The target was a bacterial DUF4313 domain-containing protein.

Target sequence: MKTFSIPFYKDMEFAFTTDTYAINGNTCIGIWCKEGDYIEPFANLTVNLDLPLIKNTAFIDVNNLDKRLISYLEKNGFIKCLKVTRRSGYVTYPLYRLELNKIKEYKF

Starting binder sequence: SRVVERFREFVERSKDYIAEAMPAVMVNFQLGRAIRRFLQIVEDNDVSDEDIQYMRDLLAELGEKAGERRAELQ

Backbone model:
Amino acid sequence: MKTFSIPFYKDMEFAFTTDTYAINGNTCIGIWCKEGDYIEPFANLTVNLDLPLIKNTAFIDVNNLDKRLISYLEKNGFIKCLKVTRRSGYVTYPLYRLELNKIKEYKF
Amino acid sequence: SRVVERFREFVERSKDYIAEAMPAVMVNFQLGRAIRRFLQIVEDNDVSDEDIQYMRDLLAELGEKAGERRAELQ
Repeated sequence: MKTFSIPFYKDMEFAFTTDTYAINGNTCIGIWCKEGDYIEPFANLTVNLDLPLIKNTAFIDVNNLDKRLISYLEKNGFIKCLKVTRRSGYVTYPLYRLELNKIKEYKF
Repeated sequence: SRVVERFREFVERSKDYIAEAMPAVMVNFQLGRAIRRFLQIVEDNDVSDEDIQYMRDLLAELGEKAGERRAELQ
């Protein structure tokens, strides 16, 4: 199983969880971190909007994520911006393609 | 003790993460993580009252830094 590291989060390793949202079956990606023997949730990568999506796409929760993390994931081939957005309330969410086979390799 | 020194080092790293945190929710994450780590250490170890208070003082300092950073991000 693989993990990744990001320079500005020194001494932390990261991995993903892959699941589905119960209400509509959309893909749900969580990010977990490990420091020493402590493993805990770090962030939710995806956000679930009231719009069914194909399995390898998701809206990304950009307002609750470190932009440096998003840039790392794009640069390293985990996600790709599809240049499509959707408004929900006061927030506009970008749609991304998810490289699910790669993402699933990264687990604790 | 060694576990208390490792907690101090963890708090110092957490101050650095808070200083660079974006957005404000990441400040809250760092503070929450530190509180959970403290509680787990106290649960899992035989920690003296003096060491508990020391760790509480470290958390109080971290909370001050978190408040300052959240204000910067508004």

All the structures were computer models, and every effect on binding was predicted from them rather than measured.

## Mutant 1: position 21

The first edit, A to M at position 21 in the binder's loop, was predicted to weaken binding. Alanine had made no steady contact with the target, and with methionine the binder could not be placed reliably, so the contacts offered no explanation. The starting design remained the parent sequence.

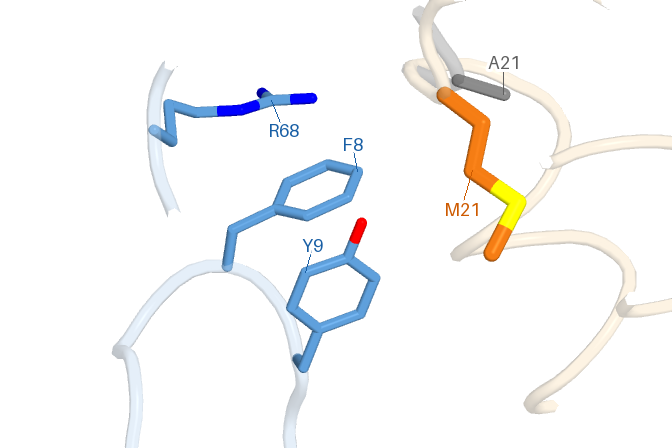
A to M at position 21, with the old side chain in gray, the new one in orange, and target F8, Y9 and R68 in blue. In every panel, a dashed line is a polar contact in that particular model; the text follows the consensus of the predictions, so the two can differ.

## Mutant 2: position 17

With Y to G at position 17, in the first helix, the modelled interface deteriorated. Tyrosine had rested against target F8, Y9 and M12 and hydrogen-bonded to the K10 backbone, whereas the mutant had no dependable bound arrangement. Glycine removes the entire side chain and tends to destabilize helices, and either effect could have contributed.

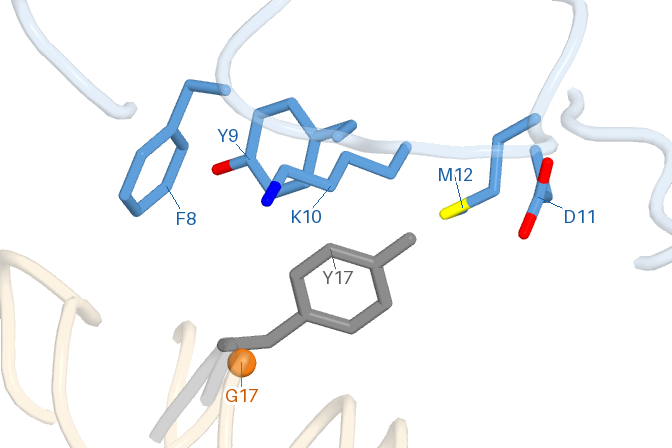
Y to G at position 17, beside target F8, Y9, K10 and M12.

## Mutant 3: position 29

F to L at position 29, in the second helix, was predicted to be harmful. Phenylalanine had lain against target F42, but leucine's placement was uncertain. Both are hydrophobic, so the ring's size or flat face may have mattered.

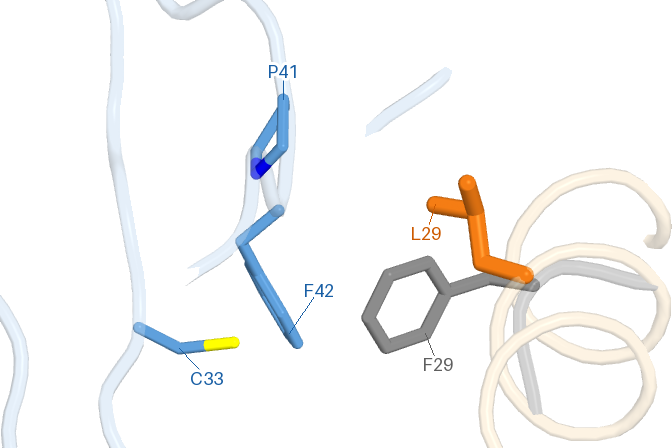
F to L at position 29, with target C33, P41 and F42.

## Mutant 4: position 21

Weaker binding was predicted for A to Q at position 21. The loop alanine had no lasting partner on the target, and glutamine gave no trustworthy complex. Since polar glutamine and nonpolar methionine fared alike, the loop may have needed a small residue here.

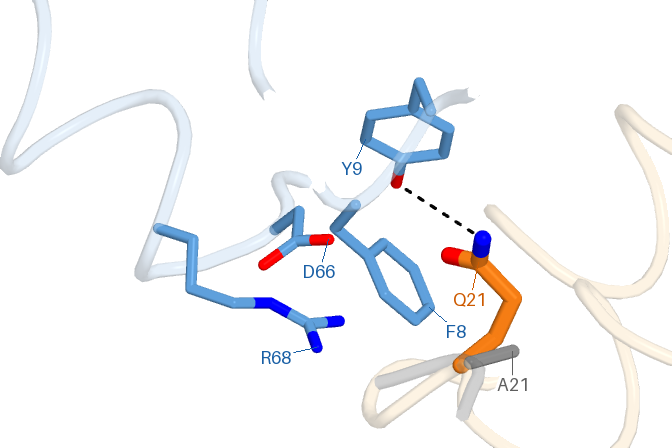
A to Q at position 21, with target F8, Y9, D66 and R68.

## Mutant 5: position 30

The modelled interface deteriorated with Q to R at position 30, in the second helix. Glutamine had only grazed target Y9, and the arginine mutant had no well-defined position on the target. A charged group was possibly a poor match for this largely nonpolar patch.

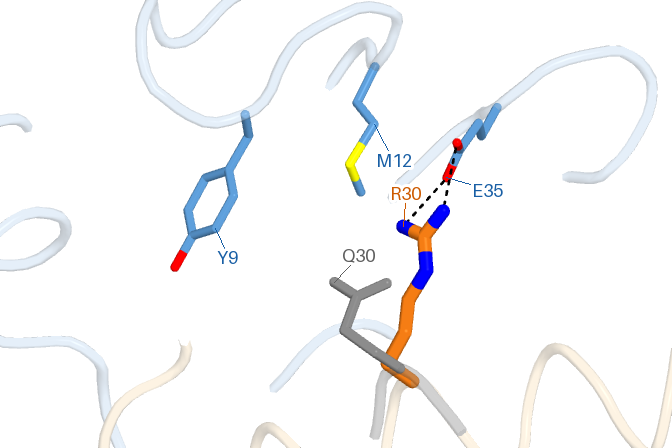
Q to R at position 30, near target Y9, M12 and E35.

## Mutant 6: position 17

Y to F at position 17 was predicted to weaken binding. The edit kept the ring that had met target F8, Y9 and M12, yet the binding arrangement became uncertain. Phenylalanine lacks only tyrosine's hydroxyl, which suggested that this group mattered, perhaps through the hydrogen bond to the target's K10 backbone.

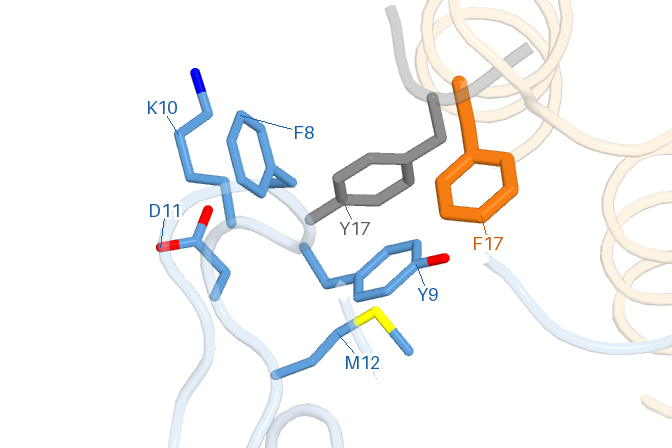
Y to F at position 17, beside target F8, Y9, K10 and M12.

## Mutant 7: position 37

In the second helix, R to Y at position 37 was predicted to be harmful. Arginine had leaned on target Y38 and formed a salt bridge, a pairing of opposite charges, with target E40. The mutant's contacts could not be trusted, but neutral tyrosine cannot form such a bridge, a plausible cause of the decline.

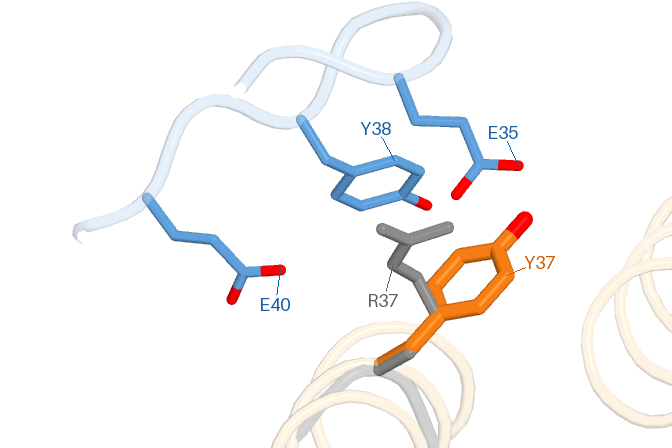
R to Y at position 37, overlaid on the parent's pose, with target E35, Y38 and E40.

## Mutant 8: position 37

After R to H at position 37, the modelled interface deteriorated. No convincing arrangement replaced arginine's contacts with target Y38 and E40. Histidine is shorter and mostly uncharged at neutral pH, so it probably suited this acidic region less well. The parent sequence was still the starting design.

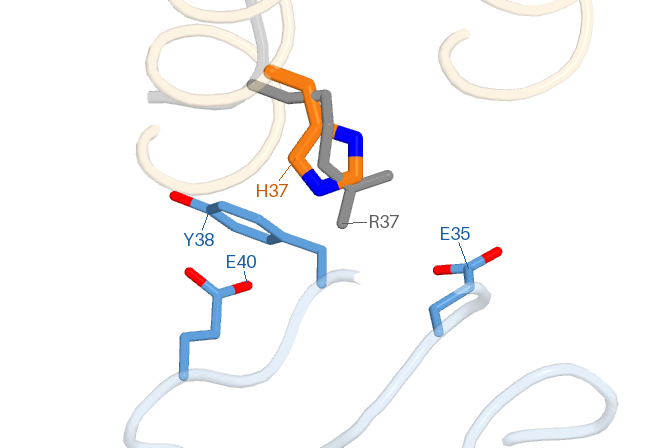
R to H at position 37, with target E35, Y38 and E40.

## Mutant 9: position 30

Q to F at position 30 was predicted to strengthen binding, and this mutant became the parent sequence. Where glutamine had brushed target Y9, phenylalanine nestled against both Y9 and M12. An uncharged ring probably covered this aromatic and sulfur-containing surface better than glutamine or arginine could.

Elsewhere, binder M22 came against target R68, and binder Y17 traded its hydrogen bond to the target's K10 backbone for one to E35, so that backbone bond was apparently dispensable here. Binder F10 lost its packing with target E35, and binder R13 its salt bridge to target D11.

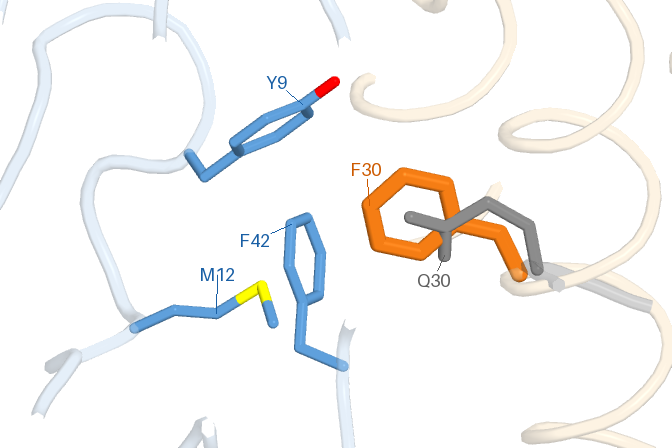
Q to F at position 30, with target Y9, M12 and F42.

## Mutant 10: position 37

R to G at position 37 was predicted to weaken binding and was not kept. In this parent, arginine's steady contact was with target Y38. Glycine made none, although binder P23 gained packing with target N64. Lost side-chain contact, lost charge near acidic residues or a looser helix could each have been responsible.

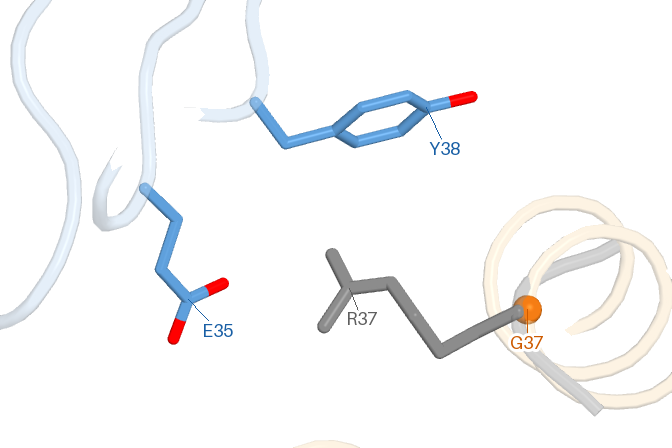
R to G at position 37, near target E35 and Y38.

## Mutant 11: position 22

With M to Q at position 22, in the loop, the modelled interface improved, and the edit was carried forward. Methionine had pressed against target R68, while glutamine only skimmed L65, D66 and R68. Binder F10 and P23 gained packing with target E35 and N64, respectively, and binder Y17 lost its hydrogen bond to E35. A polar amide may have suited these charged surroundings, though such light contacts did not clearly explain the gain.

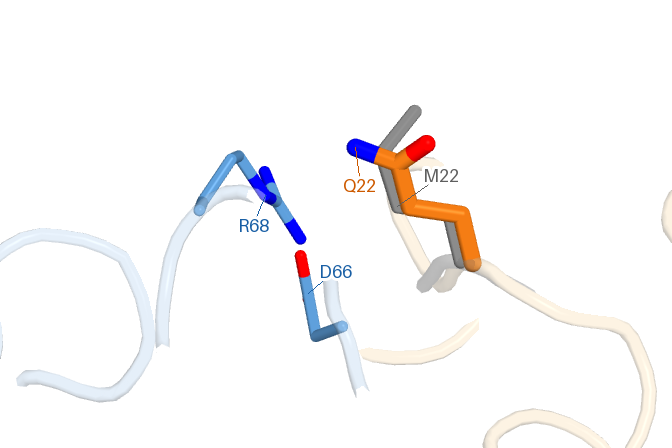
M to Q at position 22, beside target D66 and R68.

## Mutant 12: positions 26 and 29

Together, M to Y at position 26 and F to L at position 29 were predicted to weaken binding greatly, and neither was kept. The original residues, about a helical turn apart, had both rested on target F42, and the mutant could not be positioned with confidence. Disturbed packing there was a likely cause. Leucine had been unfavorable alone in an earlier parent, but tyrosine's share was unknown.

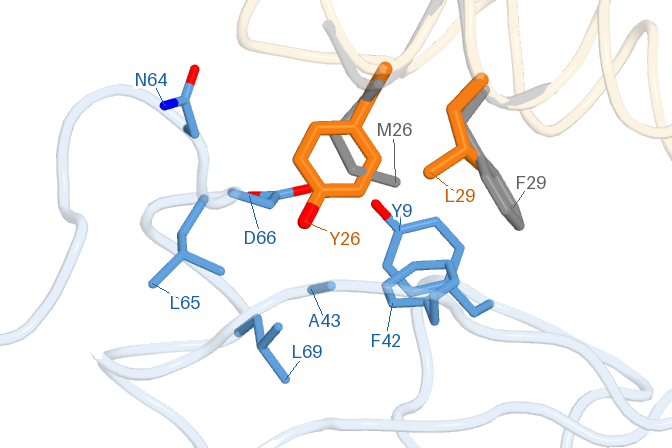
M to Y at position 26 and F to L at position 29, with target residues including Y9, F42 and N64.

## Mutant 13: position 23

P to N at position 23, in the loop, was predicted to be helpful and entered the parent sequence. Proline had sat against target N64 and L65. Asparagine stayed against N64 and hydrogen-bonded to the backbone of target N63 and L65. Its amide can donate and accept hydrogen bonds, which likely suited this stretch of accessible backbone.

Binder Y17 also shifted a hydrogen bond from the target's D11 backbone to that of K10. Binder Q22 gained one to the target's K67 backbone, while the backbone of binder E20 lost its bond to target R68.

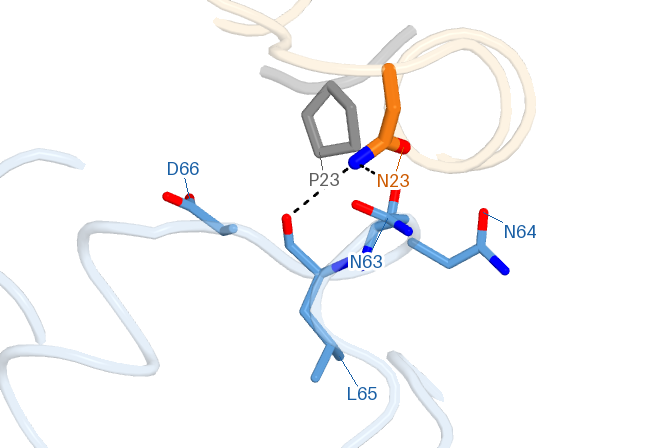
P to N at position 23, with target N63, N64, L65 and D66.

## Mutant 14: positions 10 and 25

F to M at position 10 combined with V to S at position 25 was predicted to strengthen binding, and both edits were carried forward. In the first helix, phenylalanine's packing against target E35 gave way to methionine's faint contact with D11 and E35. In the second, serine kept valine's contact with target N64 and added a hydrogen bond, something valine's nonpolar side chain cannot offer.

Binder Y17 also gained packing and hydrogen bonds with target D11, while binder R33 lost its salt bridge to target E35. The new polar contacts may have helped, but neither edit could be credited alone.

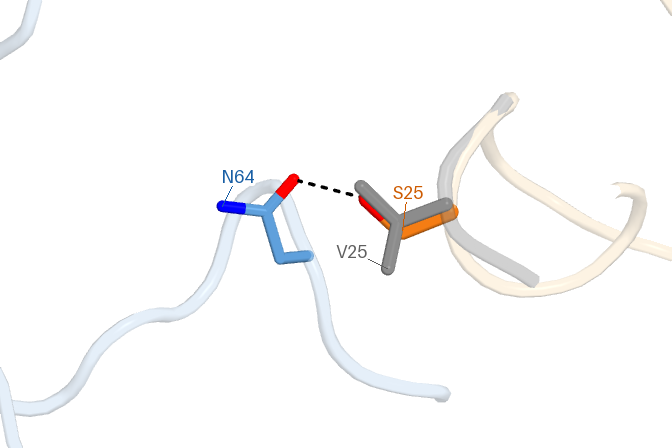
V to S at position 25, beside target N64.

## Mutant 15: position 16

D to I at position 16, in the first helix, was predicted to be harmless but of no clear benefit, so the parent sequence stood. Aspartate had just reached target F8, and isoleucine found no steady partner. Binder E20 gained a salt bridge to target R68, while packing was lost between binder Y17 and E20 and target F8, and between binder Q22 and target K67. Position 16 seemed peripheral.

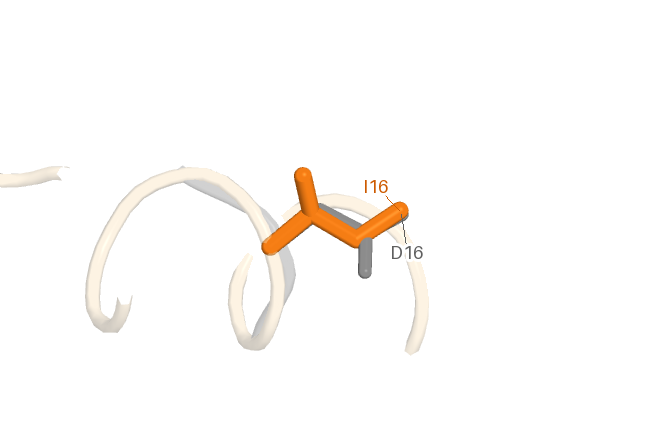
D to I at position 16, with no target residue close enough to be drawn.

## Mutant 16: position 20

E to D at position 20, in the first helix, left predicted binding about the same and was not adopted. Both residues lay against target F8, but a salt bridge to target R68 replaced the hydrogen bond that the binder's backbone had made with it. Binder Q22 gained a hydrogen bond to target D66, and binder F29 lost its packing with target M12. The shorter acid apparently served about equally well.

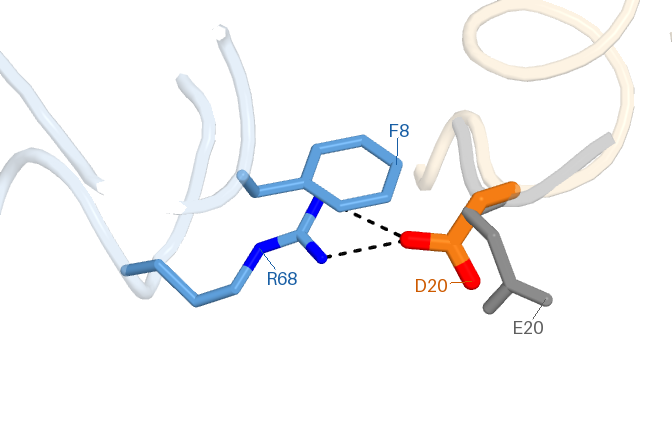
E to D at position 20, with target F8 and R68.

## Mutant 17: positions 29 and 37

With F to Y at position 29 and R to Y at position 37, the modelled interface deteriorated sharply, and both edits were dropped. Binder Y29 kept its contact with target F42 but exchanged M12 and C33 for packing and a hydrogen bond with E40. Binder Y37 still met target Y38 but lacked arginine's salt bridges to E35 and E40.

Binder R33 regained a bridge to target E35, while target D11 lost packing with binder R13 and hydrogen bonds with binder Y17. Removing a charge and adding a hydroxyl near a nonpolar patch may both have hurt, but their shares could not be separated.

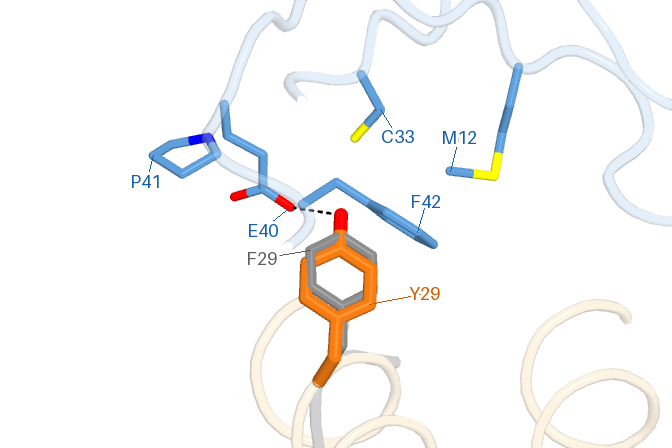
F to Y at position 29, with target M12, C33, E40 and F42.

## The best design and what the target favored

Mutant 14 was the best overall and was predicted to bind far more strongly than the starting design. It carried F to M at position 10, M to Q at position 22, P to N at position 23, V to S at position 25 and Q to F at position 30.

Final binder sequence: SRVVERFREMVERSKDYIAEAQNASMVNFFLGRAIRRFLQIVEDNDVSDEDIQYMRDLLAELGEKAGERRAELQ

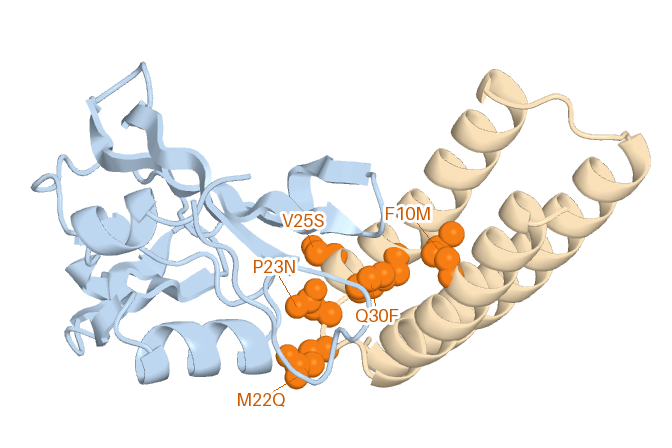
The whole final complex, with the target in pale blue, the binder in pale orange, and side chains that differ from the start as orange spheres.

The predictions favored a hydrophobic center, with binder M26 and F29 against target F42 and binder F30 against target Y9 and M12. Beside it they preferred tyrosine at position 17, which combined ring packing against target F8 and Y9 with hydrogen bonds to K10 and D11.

Around that center, the models favored neutral polar side chains at binder positions 22, 23 and, less certainly, 25, facing the target from N63 to K67. Arginine was preferred at position 37, where it joined binder R13, R33 and R36 in pairing with the target's acidic D11, E35 and E40. Position 16 tolerated isoleucine, and position 20 accepted either acid.

The predictions argued against enlarging binder A21, removing the ring or hydroxyl of Y17, putting leucine at position 29 or arginine at position 30, and giving up the long, positively charged side chain at position 37.